The target was the poly-beta-hydroxybutyrate-responsive repressor from Eubacteriales.

Target sequence: MPEKKNCCCNSKGNKMEKFLEACLLLLLKKQCAHGYGLIEQLEPLGFSPDDMNLSTLYRTLRKMEEKDQVKSSWEAGGGGPKKRVYDITAQGIKDLEEWREIFEFRKKRIEKFLDLYEKQCD

Starting minibinder sequence: GPPPPGRQIAHELYDYYEEILEANDQIIDDESEDLFYAILDAVAAGASDAEIARIGRRRIRRARNRRRVRRVLRLLMRLLRRIRRRRRRQ

A model of the two together, with the target as the first chain:
């Protein structure tokens, strides 16, 4: 069996960063958006200003574009600078479906935990 | 609620700078990129030109390619001043 070279297991990476990627794919599947529109939509999903800053958002979007999960283009600015618009790709849709499956599995595990807790409190 | 004015200015700075890089097919090294994101966050937080310059001088002192990092800082300061001037008019 060939050994994998350049093991990329960086200790699973940042959990918040991975959740941010999944949320961005979800928002972009609904509609394309500018960076400023995305950050507003992230706040109801639990991202507070203390949890994420603009650099984190834009670094994440760049990484996602490098992985072909999203693509960007320039929209006319109407007299101001052009605005970068992000949209989900076919690969991004596939990755989003994988996230949906992961979250379904995690949901079932959390439900089992809470069920056991309820039995102990009765 | 609506985002703070500094956040809107930072979004404009991001788009402006990135468009310039793409128009010139520029490849930016890691330390110049780190400077850009540090300034972006500072602008979003409402930092003054003086505070941004201090951030830039600190990073230039530690840079391997000081000339490139200084050029990036100068460009960002120029773009930021242009954005702020335009927003004061309307």
């Amino acid at each position: 069996m060939p050994e994998k070279k350049n093991c990329c297991c960086n200790s699973k990476g940042n959990k918040m960063e991975k959740f941010l990627e999944a949320c961005l794919l979800l928002l972009l599947k609904k509609q394309c958006a500018h960076g400023y529109g995305l950050i507003e939509q992230l706040e109801p999903l639990g991202f507070s200003p203390d949890d994420m800053n603009l650099s984190t958002l834009y670094r994440t979007l760049r990484k996602m574009e490098e992985k072909d999960q999203v693509k960007s283009s320039w929209e006319a600015g109407g007299g101001g600078p052009k605005k970068r618009v992000y949209d989900i790709t076919a690969q991004g849709i596939k990755d989003l479906e994988e996230w949906r499956e992961i979250f379904e599995f995690r949901k079932k595990r959390i439900e089992k935990f809470l069920d056991l807790y309820e039995k102990q409190c009765d | 609620g609506p985002p703070p004015p500094g956040r809107q200015i930072a979004h404009e700075l991001y788009d402006y700078y990135e468009e310039i890089l793409e128009a010139n097919d520029q490849i930016i090294d890691d330390e110049s990129e780190d400077l850009f994101y540090a300034i972006l966050d500072a602008v979003a937080a409402g930092a003054s030109d003086a505070e941004i310059a201090r951030i830039g001088r600190r990073r230039i002192r530690r840079a391997r390619n000081r000339r490139r990092v200084r050029r990036v800082l100068r460009l960002l300061m120029r773009l930021l001043r242009r954005i702020r001037r335009r927003r004061r008019r309307q």

Every structure and binding outcome described here was predicted by computation, and none was measured.

The first round applied A10W+E18D to the starting binder, which served as the reference. Binder A10 grazed target L54, while E18 formed salt bridges with target R62 and R84 and lay against W74. For this variant, predicted affinity fell sharply relative to the reference. The complex could not be modelled reliably, so crowding by tryptophan and the shorter reach of aspartate were only possible explanations.

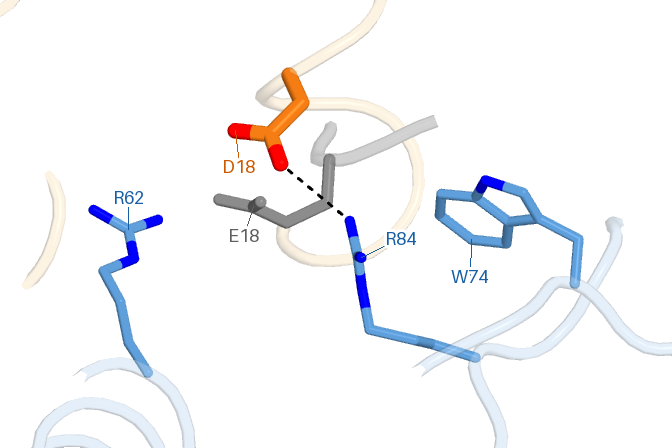
E18D is shown with target R62, W74 and R84, with the old side chain gray, the new one orange and target residues blue. Only one of the repeated predictions is pictured each time, with dashes for its possible hydrogen bonds; the text follows the consensus of the predictions, so the two can differ.

Round 2 combined D15N+D41A. Binder D15 rested against target W74 and K83, while D41 touched N53 and hydrogen-bonded to the L54 and S55 backbone and to the S55 side chain. By the model's reckoning, the variant was a far weaker binder than the reference. No dependable structure emerged, but alanine cannot accept side-chain hydrogen bonds, which made D41A the likelier cause.

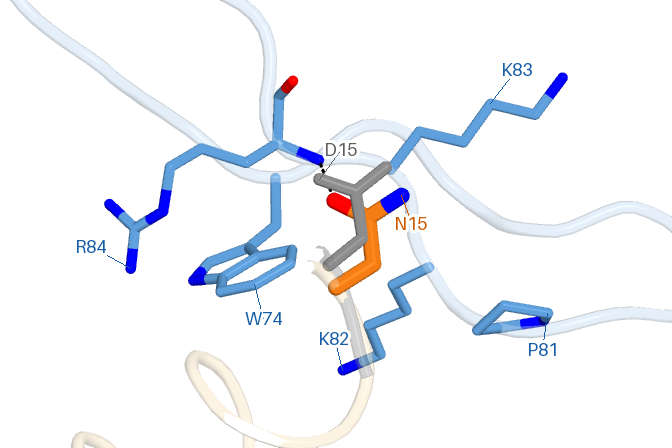
D15N is shown with target W74, P81, K82, K83 and R84.

Round 3 introduced Y14F+Y16M in the binder's first helix, where Y14 leaned on target Y58 and Y16 had no lasting contact. The variant's predicted affinity was maintained, and the reference was kept. F14 still met target Y58 and M16 stayed clear of the target, suggesting that the hydroxyl at position 14 was dispensable.

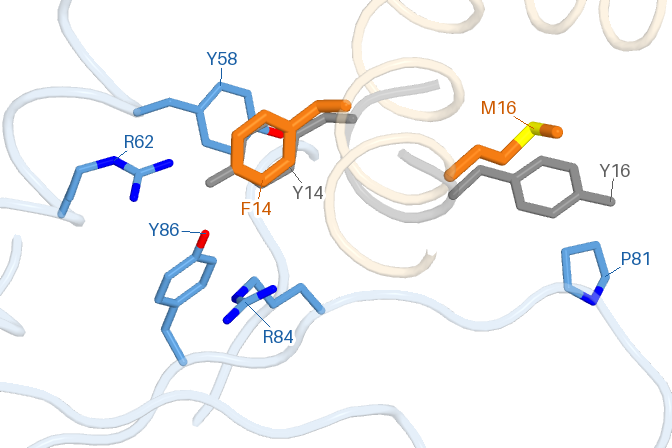
Y14F+Y16M is shown with target Y58, R62, P81, R84 and Y86.

Round 4 paired D15N, beside target W74 and K83, with R86L, in the binder's fourth helix, where arginine brushed target P81. The model expected binding to hold, so neither edit was adopted. N15 kept its neighbours, added target P81 and K82, and hydrogen-bonded to the R84 backbone, while L86 made no regular contact. This tolerance of asparagine pointed further toward D41A as the problem in round 2.

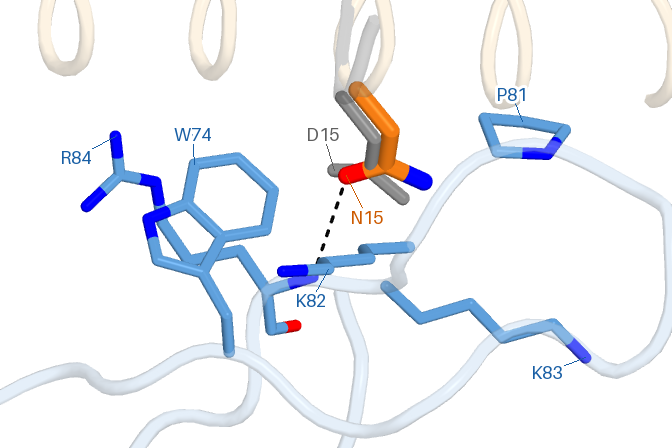
D15N is shown against target W74, P81 to K83, and R84.

Round 5 tested H11L+L40I. Binder H11 nestled among target Y36, L54 and Y58 and hydrogen-bonded to Y58, while L40, on the second helix, touched L54 and Y58. Following these edits, predicted binding was greatly reduced. L11 kept the packing but lacked the hydrogen bond, and the beta-branched I40 no longer reached target Y58. The patch apparently needed more than hydrophobicity, although either edit could have been responsible.

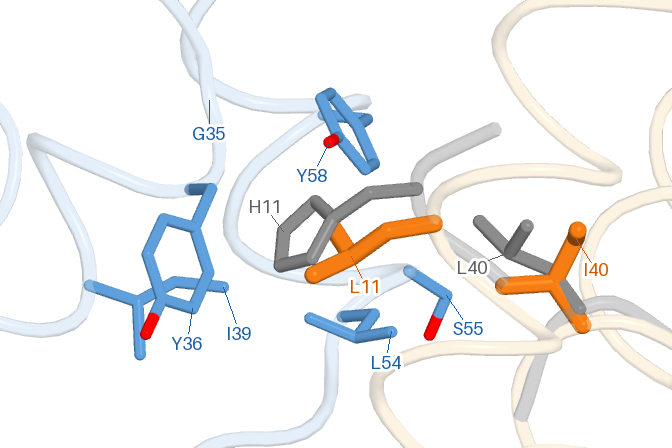
H11L+L40I is shown with target Y36, I39, L54, S55 and Y58.

In round 6, E19N+L40Y replaced a glutamate that lay along target W74 and formed a salt bridge with K82, and the leucine beside target L54 and Y58. Predicted affinity dropped far below that of the reference. The model could not place the binder with confidence. Tyrosine may have been too bulky, or asparagine too short.

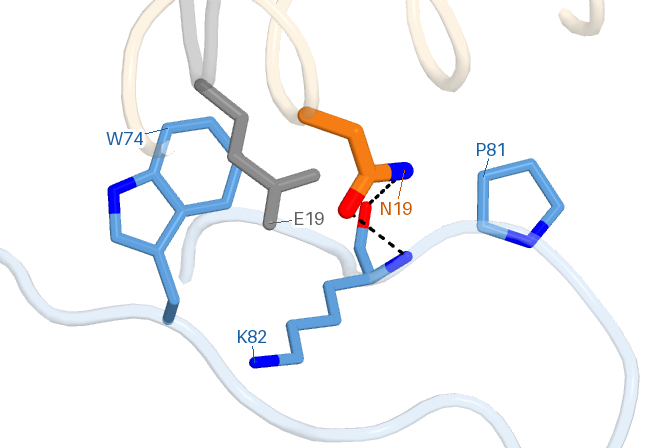
E19N is shown with target W74, P81 and K82.

Round 7 brought together E18D+R86L, altering the glutamate that bridged target R62 and R84 and the arginine near target P81. The model judged this a weaker binder than the reference. D18 retained target W74 and R84 but lost R62. Because R86L had been tolerated in round 4, the shortened side chain at position 18 was the more probable cause.

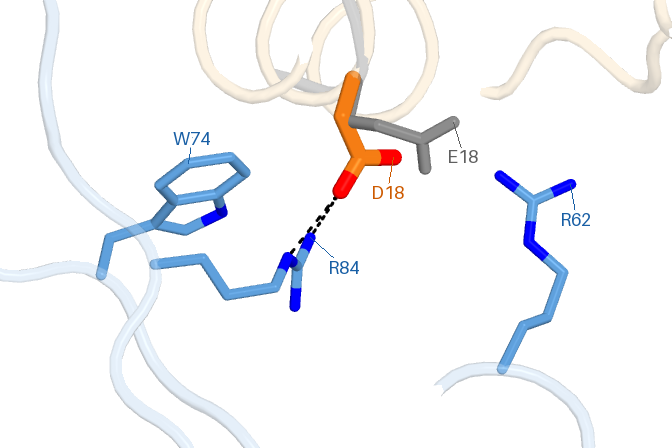
E18D is shown beside target R62, W74 and R84.

Round 8 tried P3A+E22R. Binder P3, in the opening loop, skimmed target E40, while E22 hydrogen-bonded to target W74 and paired with R84. Predicted affinity was maintained, leaving the reference in place. A3 had no persistent contact. R22 sat near the positive charges of target R62 and R84 but found a salt bridge with E65, which perhaps offset the repulsion.

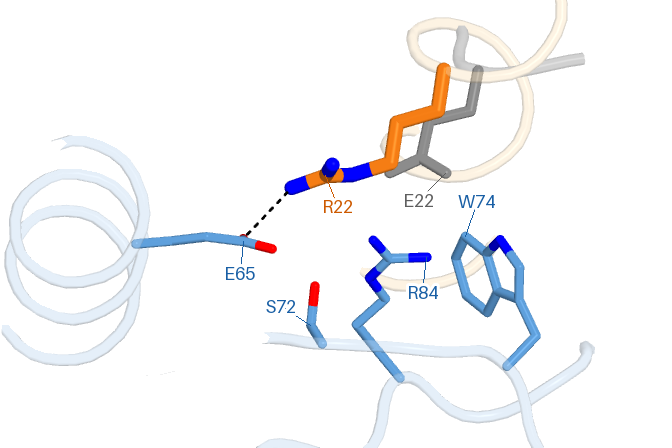
E22R is shown with target E65, S72, W74 and R84.

Round 9, P3G+L40H, changed the proline near target E40 and the leucine against target L54 and Y58. The model expected binding to fall steeply. It found no trustworthy arrangement of the chains. A polar ring plausibly suited the leucine's hydrophobic site poorly, though glycine could also have loosened the loop.

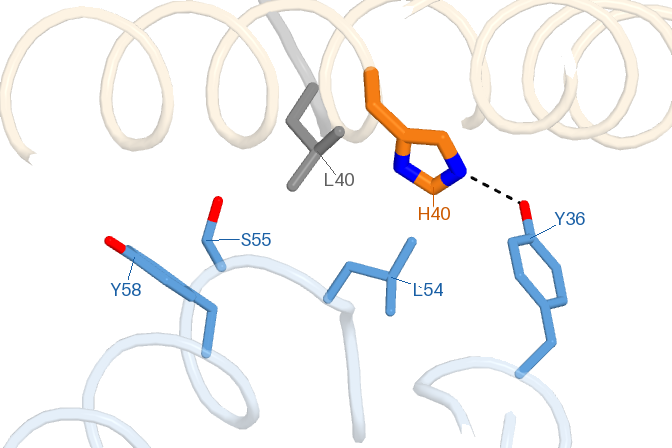
L40H is shown with target Y36, L54, S55 and Y58.

Round 10 made D15L+L40F, replacing the aspartate beside target W74 and K83 and, again, the leucine on target L54 and Y58. Predicted binding was severely reduced, and the binder's placement was uncertain. Isoleucine, tyrosine, histidine and phenylalanine at position 40 had now all accompanied large losses. This suggested a site fitted to leucine's shape, though none had been tested alone.

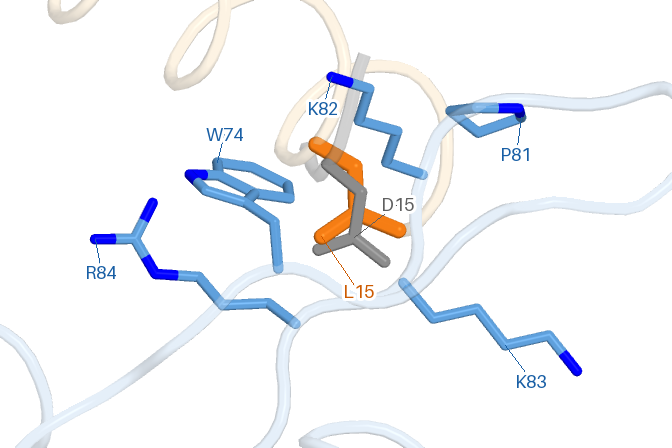
D15L is shown with target W74, P81, K82, K83 and R84.

Round 11 examined R7Q+D34M. Binder R7 lay across target I39 and L54, and D34 formed a salt bridge with target R59. Predicted affinity fell relative to the reference. Q7 touched only L54, and M34 had no stable partner. Reduced packing, the loss of a polar partner for target R59, or both could have accounted for the decline.

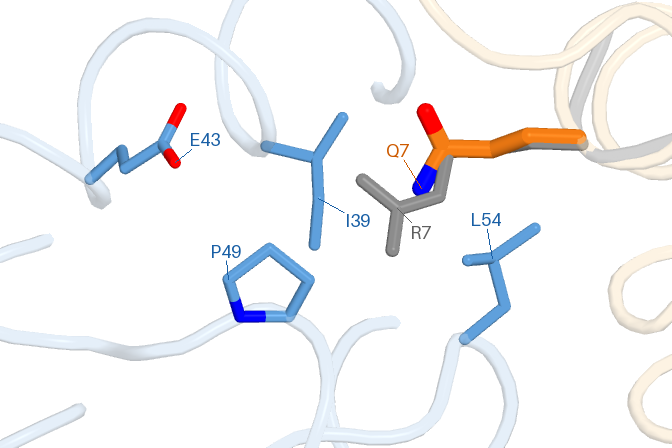
R7Q is shown with target I39, E43, P49 and L54.

Round 12 combined D34N+Y37F, changing the partner of target R59 and a tyrosine that touched target S55 and R59 and hydrogen-bonded to R62. By the model's reckoning, the variant was about as good a binder as the reference, which was retained. N34 hydrogen-bonded to R59, and F37 contacted target S55, Y58, R59 and R62. A neutral polar group and a plain aromatic ring seemed sufficient.

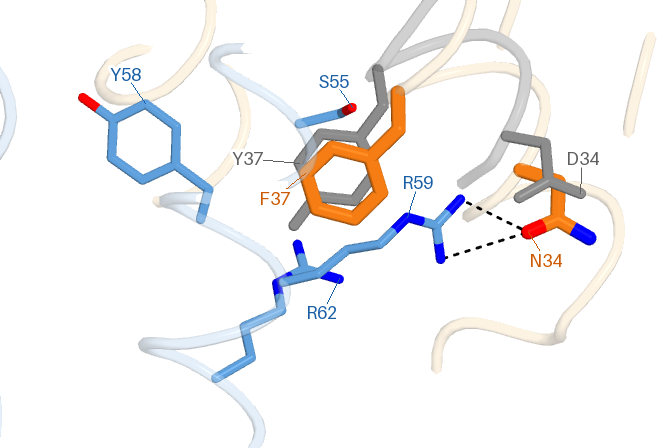
D34N+Y37F is shown with target S55, Y58, R59 and R62.

In round 13, E33D+D41A shortened the glutamate paired with target R62 and removed the carboxylate bonded to target L54 and S55. The variant's predicted affinity decreased sharply. No reliable complex was obtained, as in the other round containing D41A. The repetition implicated the hydrogen bonds of binder D41 and left the effect of E33D unresolved.

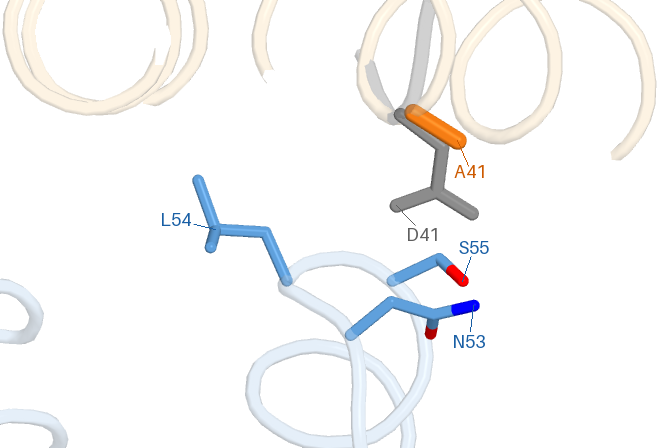
D41A is shown with target N53, L54 and S55, with the variant superimposed on the earlier design's pose.

Round 14 introduced P3K+E18M, at the proline bordering target E40 and the glutamate contacting target R62, W74 and R84. The model expected binding to rise, and this variant became the reference. K3 formed a salt bridge with target E40. M18 gave up the arginine pairings but stayed against W74, and binder D15 gained a hydrogen bond to the target R84 backbone. Since methionine was accommodated, length and packing may have mattered more than charge at position 18, although the gain could not be assigned to either edit.

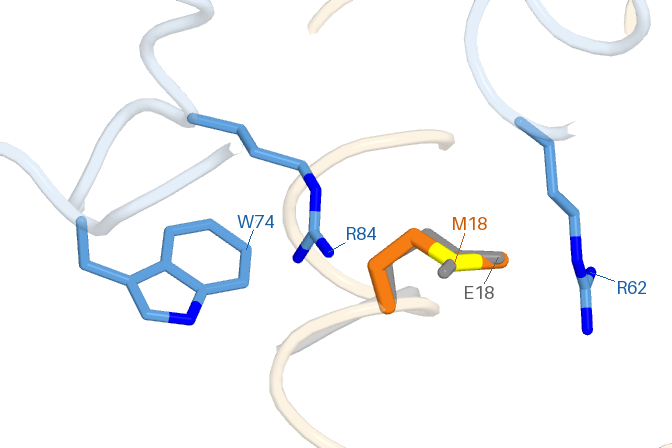
E18M is shown with target R62, W74 and R84.

Round 15 added P4R+E19Q to the new reference. Binder P4 had no regular contact, while E19 touched target W74 and paired with K82. Predicted binding was essentially unaltered, and the edits were dropped. R4 just reached target P49, and Q19 kept its packing while exchanging the salt bridge for a hydrogen bond to the K82 backbone. Binder K3 also lost its link to target E40, which hinted that this link was not essential.

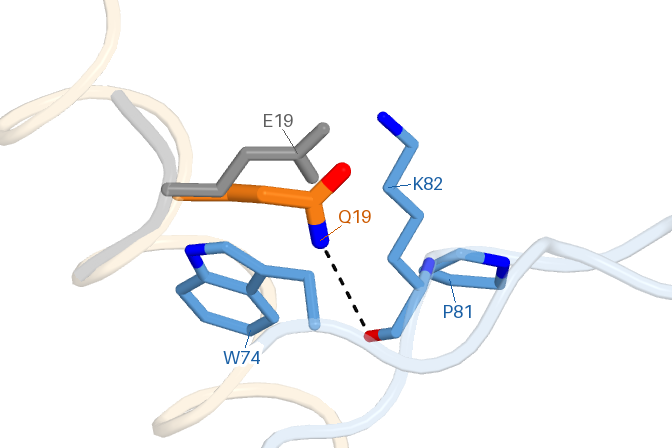
E19Q is shown with target W74, P81 and K82.

Round 16 tested Y14R+R86A, replacing the ring against target Y58 and the arginine at the edge of target P81. Predicted affinity fell far below the reference. R14 still touched Y58 and hydrogen-bonded to target Y86, but it approached the positively charged target R84, while A86 had no lasting contact. The binder shifted, and its D15 lost hold of R84. Charge repulsion was a plausible cause.

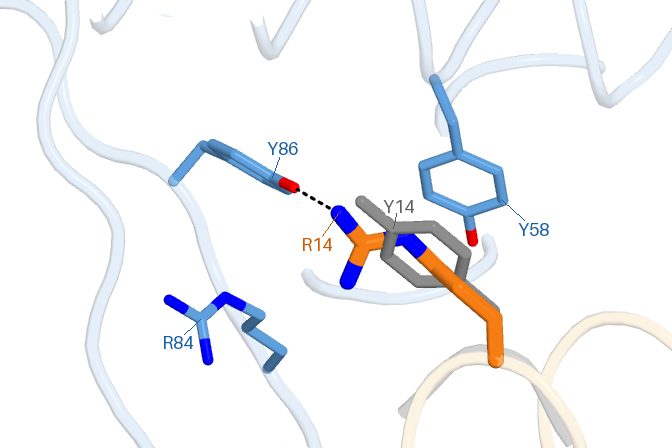
Y14R is shown with target Y58, R84 and Y86.

Round 17 made I28L+R86W. Binder I28, in a loop, lightly touched target R62, as R86 did target P81. The model judged the variant a stronger binder, and it became the reference. L28 had no consistent target contact, whereas W86 settled against target G80. Glycine leaves its backbone exposed to a broad, flat ring, which may have explained the gain, but I28L could also have contributed.

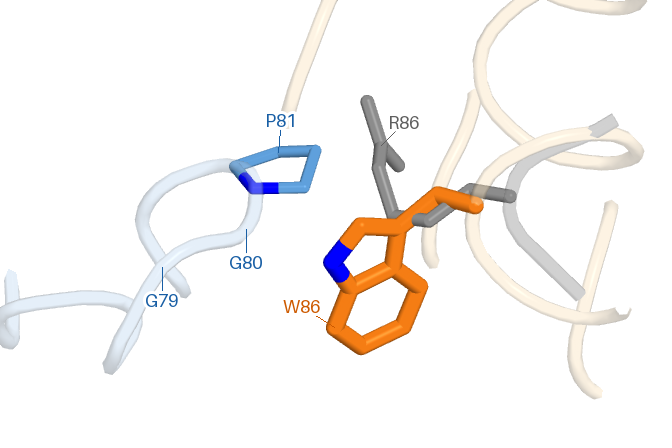
R86W is shown with target G79, G80 and P81.

Round 18 applied Y14W+D41E, enlarging the ring on target Y58 and lengthening the acid bonded to target L54 and S55. The variant's predicted affinity decreased, so the reference stood. W14 added contacts with target R62 and Y86. E41 hydrogen-bonded to target N53 and S55 but lost the L54 backbone. The longer acid may have fitted less precisely, though the tryptophan could not be excluded.

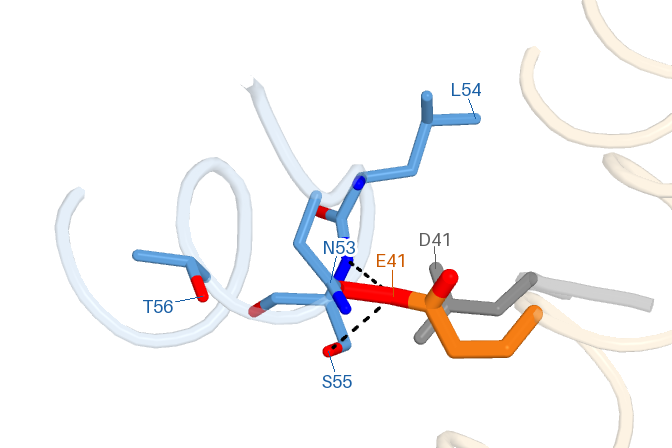
D41E is shown with target N53, L54, S55 and T56.

The best design overall was that of round 17, carrying P3K+E18M+I28L+R86W. It was predicted to bind better than the starting design, with a confidently modelled interface.

Final sequence: GPKPPGRQIAHELYDYYMEILEANDQILDDESEDLFYAILDAVAAGASDAEIARIGRRRIRRARNRRRVRRVLRLLMRLLRRIRRWRRRQ

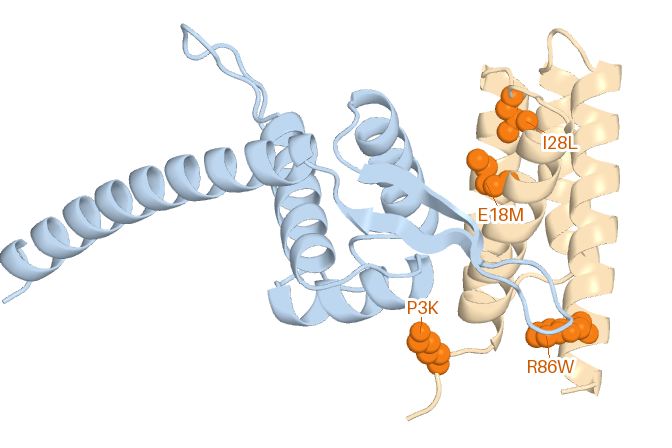
The final complex is shown with the target pale blue, the binder pale orange and the side chains that differ from the start as orange spheres.

With the caution that all edits came in pairs, the predictions favored an interface centred on target L54, S55 and Y58. There the binder was best served by histidine at 11 for packing and hydrogen bonding, leucine at 40, aspartate at 41 to engage the target backbone, and tyrosine or phenylalanine at 14 and 37. Target R59 suited aspartate or asparagine at binder position 34, and target R62 paired with binder E33.

Along target W74 and K82 to R84, the predictions favored a small polar residue at binder position 15, methionine at 18, and glutamate or glutamine at 19, while 22 tolerated either charge. At the edges, the preferred design placed binder K3 near target E40 and binder W86 on target G80. The changes to avoid were replacing binder H11, L40 or D41, shortening the side chain at 18, and putting arginine at 14 beside target R84.